# Editing a nanobody against a LuxR-family response regulator

The starting design is a nanobody (VHH) modelled against helices and adjoining loops of a LuxR-family DNA-binding response regulator from Alphaproteobacteria.

Target sequence, possibly a single domain: MALEKLISIIDDDDSLRVALVGLVRSLGYRASGFSSAEEFLAAGGGAGSACVVTDIQMPGLSGIELKQRLVEGGCHAPVIMITARNEADLHERARASGAHCVLKKPFAPDALIDCLERALAS

Starting nanobody: QLQLVESGGGLVQAGGSLRLSCTASGSVRLQGWFRQGPGKEREFVAYIIVESGATYYADSVKGRFTISRDNAKNTLYLQMNSLKSEDTAVYYCAALRSPRSRRLVWGKGTRVTVSS

The predicted pose of the binder on its target:
Amino acid sequence: MALEKLISIIDDDDSLRVALVGLVRSLGYRASGFSSAEEFLAAGGGAGSACVVTDIQMPGLSGIELKQRLVEGGCHAPVIMITARNEADLHERARASGAHCVLKKPFAPDALIDCLERALAS
Amino acid sequence: QLQLVESGGGLVQAGGSLRLSCTASGSVRLQGWFRQGPGKEREFVAYIIVESGATYYADSVKGRFTISRDNAKNTLYLQMNSLKSEDTAVYYCAALRSPRSRRLVWGKGTRVTVSS
């Protein structure tokens, strides 16, 4: 019996977080949602996550800072980052940080699906 | 195999309302709306997760459009209020088939024209 891969989702927007958890579960993955990077790290961080989906701009640690913390802690799970449309500099900084994908809000379900499939295929 | 049939499109004056429908021929886990305006790429409008009812909207329609679903009829709706000329597009229904499809299935679309 193969265990379902766990996708961790970090976003301070409650409605988006719930919608993303639902989308990821609808694809057949396990999913856990967190309202902040700090909540995610306190819950064990990236240990056991096959992929991390995080908003960049959050109160407290940003998604870029979260990725840095995960790498420092030995977690090498692919990270998908979400950013606001008007954040071109932030989008480029996210890619430079090594994010697997960067998605601009608002994004279609198929954009996340494609990113997840690429991230999990490697 | 899964078929999606849209209806409800038409001509409406700016400020008006329309309600689009999309009936699925089989079980779906997610349904949503996309649109393609003249000379533009297809853009996301909204989706709903069938099991939980959770919704997500594009910023351009938030507060004006409401996505909903009648699970007994396996039918998705889009209530479009305060329509603007920039809402003129072909509106497409899309869905993820149960139990584990990872590819969206698309309807043929229904045309909405908003006149000033």
């Amino acid at each position: 019996m193969a265990l379902e891969k766990l996708i961790s989702i970090i976003d301070d927007d409650d409605s988006l977080r719930v919608a993303l958890v639902g989308l990821v579960r609808s694809l057949g993955y396990r999913a856990s949602g967190f309202s902040s990077a700090e909540e995610f790290l306190a819950a064990g961080g990236g240990a056991g996550s096959a992929c991390v989906v995080t908003d960049i701009q959050m109160p407290g640690l940003s998604g870029i800072e979260l990725k840095q913390r995960l790498v420092e802690g030995g977690c090498h799970a692919p990270v998908i980052m979400i950013t606001a449309r008007n954040e071109a500099d932030l989008h480029e900084r996210a890619r430079a940080s090594g994010a697997h994908c960067v998605l601009k809000k608002p994004f279609a379900p198929d954009a996340l699906i494609d990113c997840l499939e690429r991230a999990l295929a490697s | 195999q899964l078929q999606l049939v849209e209806s409800g499109g038409g001509l409406v004056q700016a400020g008006g309302s329309l309600r689009l429908s999309c009936t699925a021929s089989g079980s779906v886990r997610l349904q949503g709306w996309f649109r393609q305006g003249p000379g533009k790429e297809r853009e996301f409008v909204a989706y709903i997760i069938v099991e939980s009812g959770a919704t997500y909207y594009a910023d351009s329609v938030k507060g004006r459009f409401t996505i909903s679903r009648d699970n007994a009829k396996n039918t998705l709706y889009l209530q479009m209020n305060s329509l603007k000329s920039e809402d003129t597009a072909v509106y497409y229904c899309a869905a993820l088939r149960s139990p584990r499809s990872r590819r969206l299935v698309w309807g043929k679309g229904t045309r909405v024209t908003v006149s000033s």

Residues are numbered sequentially along each chain, not by an antibody scheme. All structures and binding changes come from computed predictions of each variant's interface, not from measurements.

The nanobody's Tyr47, Ile49, Ala54 and Tyr56 lie along the target helix spanning Leu16 to Leu27, while its Arg29 and Arg102 meet that helix's far end. Its Phe34 and Phe44 cover the target's Phe107 to Pro109 stretch, and its Leu96 and Leu104 reach a second helix carrying Asp110 and Ile113. This design is the first baseline, and each trial edits the best design so far.

## The helix around target Leu23 and Ser26

Trial 1 makes the edit R29T. The binder's Arg29 rests against target Ser26 and hydrogen-bonds to the backbone of target Arg25 and Ser26. The edit is expected to enhance affinity and joins the baseline. Thr29 still touches Ser26 without those bonds, and other contacts shift, with binder Arg100 reaching target Gly28. A compact side chain may let the surrounding loops settle better.

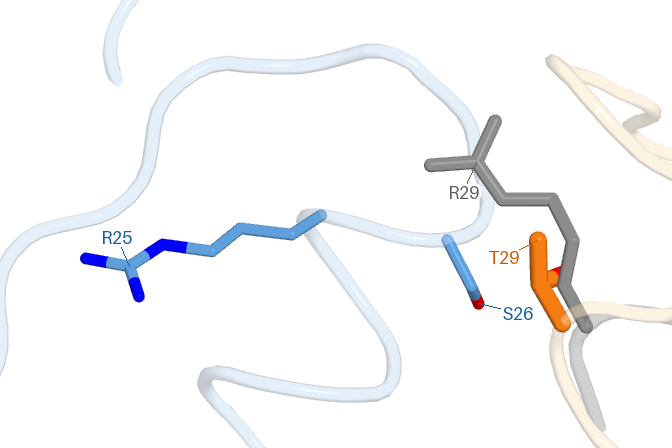
R29T beside target Arg25 and Ser26, with the old side chain gray, the new one orange and target residues blue. Each close-up shows one of several predicted models, with close polar atoms joined by dashes; the text goes by what most predictions agree on, which may be fewer bonds.

Trial 2 applies L30K to a binder leucine that touches target Leu23. This is expected to reduce affinity sharply, so Leu30 stays. The variant cannot be placed reliably on the target, perhaps because burying a charge against a hydrophobic surface is costly.

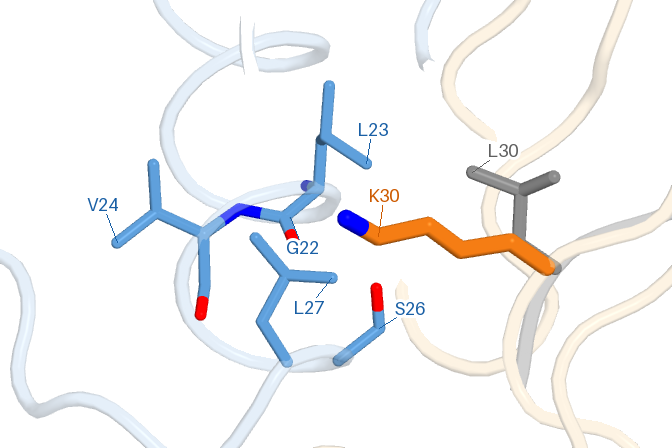
L30K laid onto the earlier design's pose, near target Gly22, Leu23, Ser26 and Leu27.

## Across both helices and the Pro106 loop

In trial 3, Y56S replaces a tyrosine that contacts target Leu16 and Pro106 and hydrogen-bonds to the backbone of target Phe107. Reduced affinity is expected, and the baseline stands. Ser56 makes no lasting contact, probably being too short to span the gap.

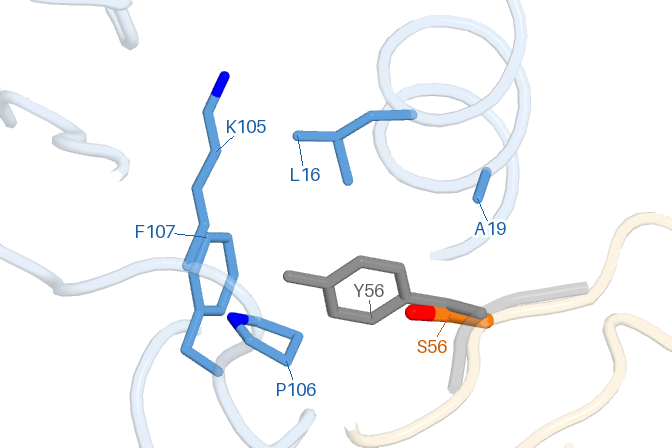
Y56S with target Leu16, Ala19, Pro106 and Phe107.

Trial 4, L96G, removes the side chain that meets target Ile113. The edit is expected to reduce affinity greatly and is dropped. Gly96 loses the contact, and although binder Leu104 now reaches Ile113, the change likely leaves a cavity or loosens the binder's loop.

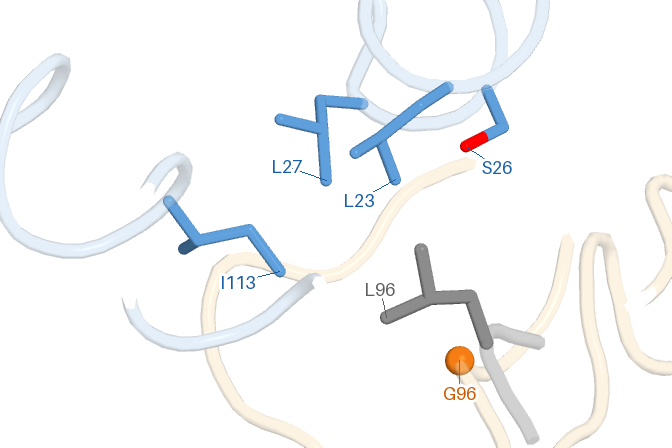
L96G with target Leu23, Leu27 and Ile113.

Trial 5 tries I49F where the binder's isoleucine lies over target Gly22 and Leu23. It is expected to reduce affinity, so Ile49 remains. The ring touches target Ala19 and Leu23 but leaves Gly22, and binder Ala54 loses target Val18 and Ala19. Glycine leaves a shallow spot on a helix, which a rigid ring may fit less closely.

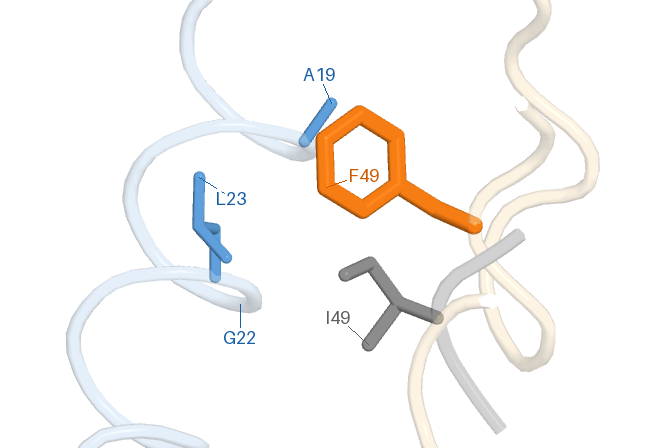
I49F with target Ala19, Gly22 and Leu23.

With T29L, trial 6 changes the threonine beside target Ser26. The expected effect is reduced affinity, and Thr29 is kept. Leu29 also touches Ser26, but binder Arg100 loses target Gly28, suggesting that extra bulk here disturbs the neighbouring loop.

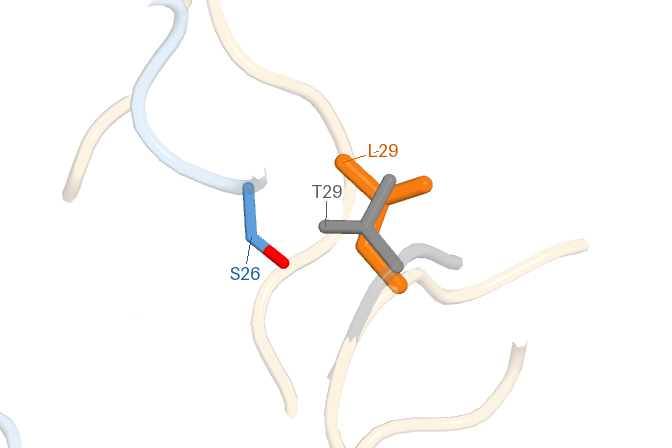
T29L next to target Ser26.

The binder's Tyr47 bridges target Ala19 and Pro109, and trial 7 makes it Y47I. A large reduction in affinity is expected, leaving the baseline as it is. Ile47 reaches only Pro109, and the binder's Ala54, Asp59 and Arg100 also lose contacts. The long aromatic side chain may help seat the whole nanobody.

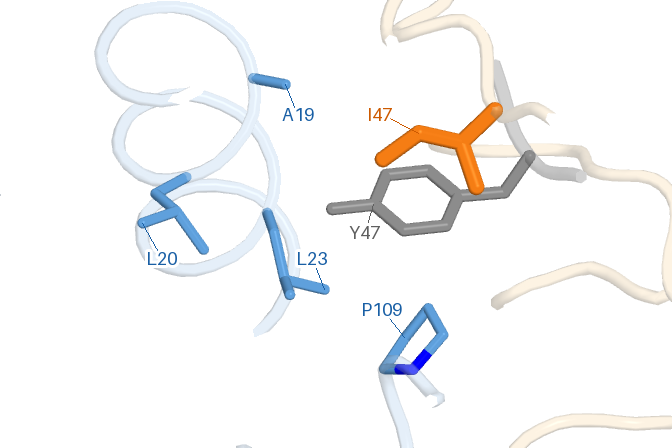
Y47I with target Ala19, Leu20, Leu23 and Pro109.

Trial 8, I49G, takes away the side chain covering target Gly22 and Leu23. This is expected to reduce affinity and is not carried forward. Gly49 has no stable contact, and new ones from binder Tyr47 to target Ala19 and Leu23 apparently cannot replace the lost hydrophobic cover.

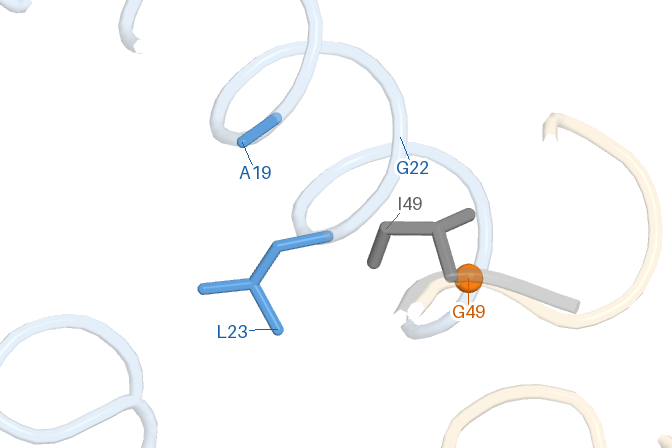
I49G with target Ala19, Gly22 and Leu23.

Trial 9 brings Y56M to the tyrosine that meets target Leu16, Pro106 and the Phe107 backbone. Methionine is expected to enhance affinity, making R29T+Y56M the baseline. Met56 touches only Pro106, but binder Tyr47 now hydrogen-bonds to the Phe107 backbone and contacts target Ala108. Target Pro109 gains binder Leu30 as a partner and loses Phe44. Unlike serine, a flexible hydrophobic chain may hold the proline while making room for Tyr47.

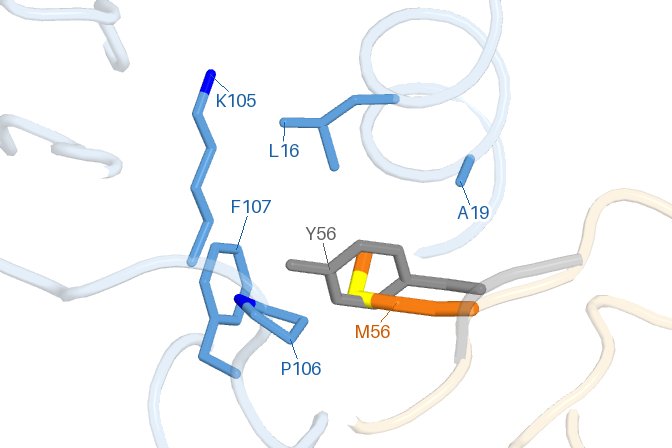
Y56M with target Leu16, Ala19, Pro106 and Phe107.

## Around target Ser26, Tyr29 and Asp110

In trial 10, R102F replaces an arginine that lies against target Leu27 and Tyr29, hydrogen-bonding to the Leu27 backbone and to Tyr29. The edit is expected to reduce affinity, so Arg102 stays. Phe102 touches both residues but cannot form those bonds, which likely explains the difference.

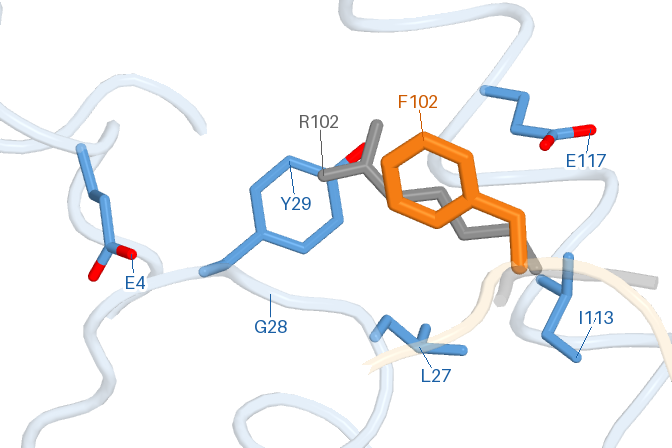
R102F with target Glu4, Leu27, Tyr29 and Glu117.

Trial 11 tests L104I at the binder leucine resting on target Asp110. It is expected to reduce affinity markedly and is set aside. Ile104 still touches Asp110, yet binder Tyr47 loses its bond to target Phe107 and its contact with Ala108. Branching nearer the backbone may shift how the nanobody sits.

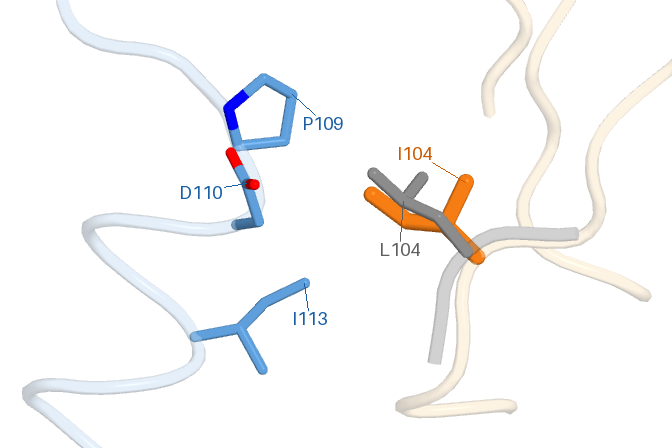
L104I with target Pro109, Asp110 and Ile113.

Trial 12, T29R, returns arginine to the position where threonine touches target Ser26. Reduced affinity is expected, and the baseline keeps Thr29. Arg29 regains a hydrogen bond to the Ser26 backbone, so compactness seems to matter more here than that bond.

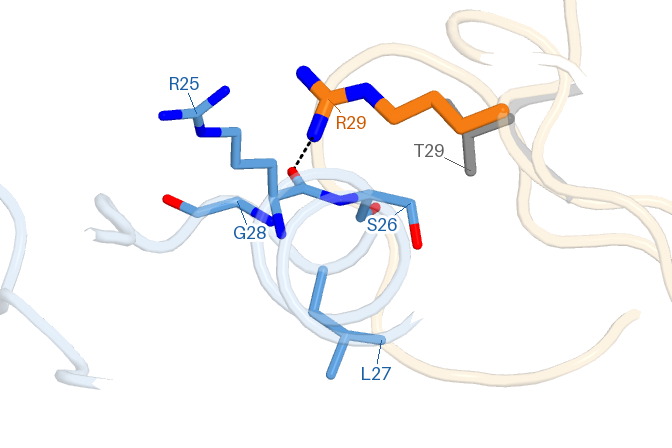
T29R with target Arg25, Ser26, Leu27 and Gly28.

Trial 13 makes L104N, exchanging the leucine against target Asp110 for a polar amide. This is expected to reduce affinity steeply, and Leu104 is retained. No dependable binding arrangement emerges. Despite its acidic neighbour, the position may need leucine's nonpolar shape.

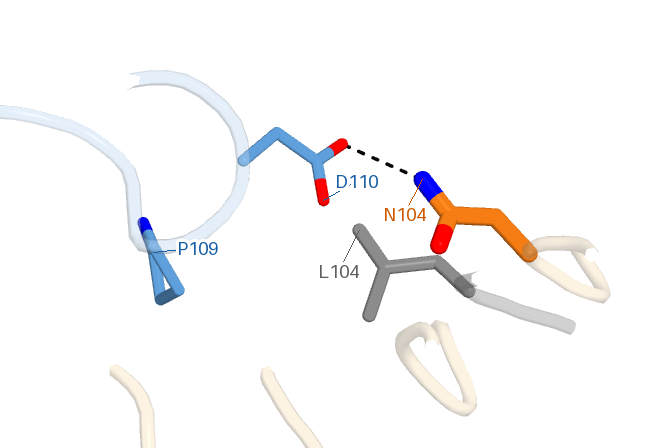
L104N near target Pro109 and Asp110.

In trial 14, L104Y puts an aromatic ring at the same contact with target Asp110. Again a large reduction in affinity is expected, and the baseline holds. The variant's placement is uncertain, so its contacts offer no explanation. Together, the edits here suggest a space closely matched to leucine.

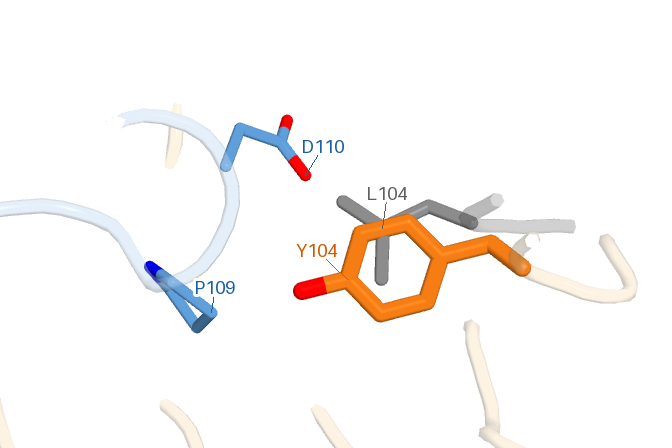
L104Y near target Pro109 and Asp110.

## The helix face from target Val18 to Leu23

Trial 15 applies S52D to a binder serine with no consistent target contact. The edit is expected to reduce affinity strongly and is discarded. Asp52 only grazes target Val18, while binder Leu30 and Phe34 lose target Pro109 and binder Phe44 shifts toward it. A carboxylate is probably poorly suited to this nonpolar face.

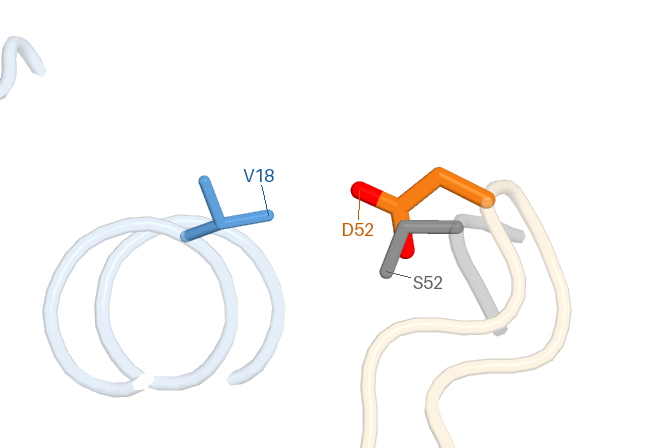
S52D next to target Val18.

Trial 16 tries S52V on the same unengaged serine. Valine is expected to enhance affinity, and the baseline becomes R29T+S52V+Y56M. Val52 settles against target Gly22, and binder Ile49 adds a contact with target Ala19. A small nonpolar group plausibly extends the hydrophobic cover over the helix.

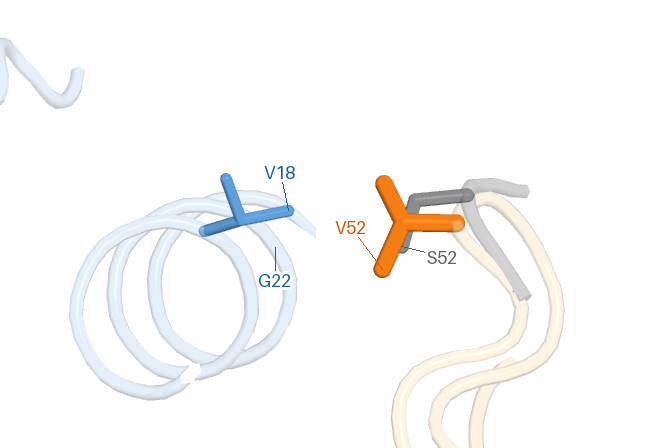
S52V with target Val18 and Gly22.

In trial 17, E51G replaces a binder glutamate that has no persistent contact with the target. It is expected to reduce affinity, so Glu51 remains. Gly51 makes no lasting contact either, and neighbouring Val52 loses target Gly22. Glycine's flexibility may unsettle the loop that presents the valine.

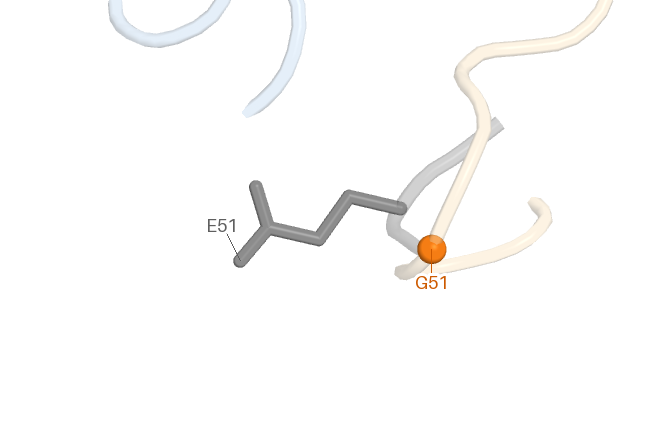
E51G, with no target residue close enough to be drawn.

Trial 18, I49Y, changes the isoleucine that now spans target Ala19, Gly22 and Leu23. The expected result is reduced affinity, and Ile49 is kept. Tyr49 retains Ala19 and Leu23, but both it and binder Val52 lose Gly22. As with phenylalanine, the ring may hold the binder away from the helix.

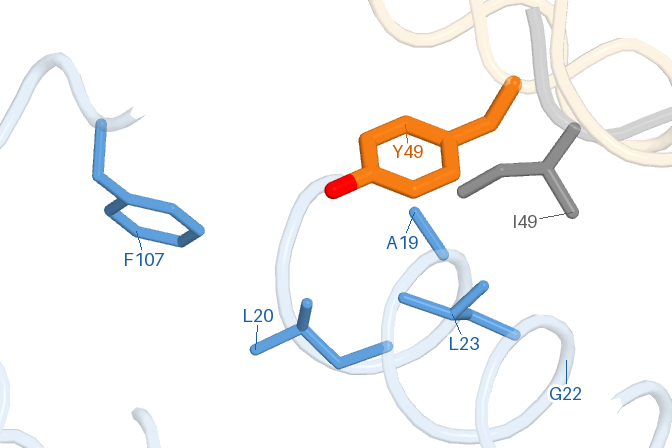
I49Y with target Ala19, Gly22, Leu23 and Phe107.

## The interface as a whole

The best design is R29T+S52V+Y56M. Together these edits are expected to enhance affinity greatly over the start, and the interface is predicted with confidence.

Final nanobody: QLQLVESGGGLVQAGGSLRLSCTASGSVTLQGWFRQGPGKEREFVAYIIVEVGATMYADSVKGRFTISRDNAKNTLYLQMNSLKSEDTAVYYCAALRSPRSRRLVWGKGTRVTVSS

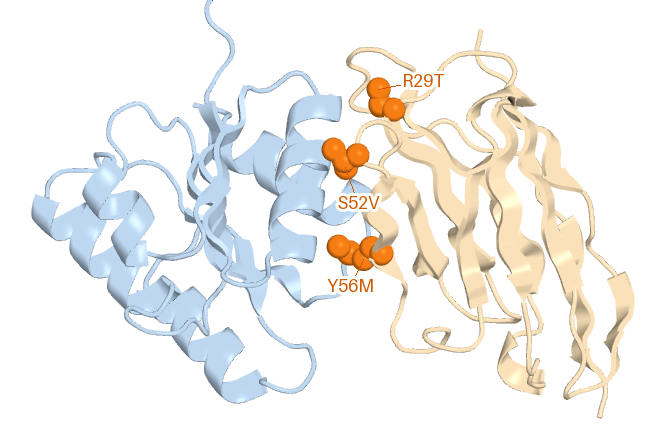
The final complex, with the target pale blue, the binder pale orange and the side chains of R29T+S52V+Y56M as orange spheres.

The predictions favor closely fitted aliphatic side chains over the target's Ala19, Gly22 and Leu23, supplied by binder Ile49 and Val52, and a compact Thr29 beside target Ser26. Along target Pro106 to Pro109, they favor the binder's hydrophobic Leu30, flexible Met56 and aromatic Tyr47, which also bonds to the backbone. At the second helix, they favor binder Leu96 against Ile113 and Leu104 against Asp110. Near target Leu27, hydrogen-bonding Arg102 is preferred to a nonpolar ring.

The final model also includes contacts from binder Phe34 and Phe44, and salt bridges from binder Arg100 and Arg103 to target Glu4 and Glu117 respectively, although no trial tests these positions.

In the binder, the predictions argue most strongly against lysine at 30, aspartate at 52, isoleucine at 47, glycine at 96 and every tested replacement of Leu104. They also disfavor rings at 49, glycine at 49 or 51, serine at 56 and longer side chains at 29, even when one adds a hydrogen bond.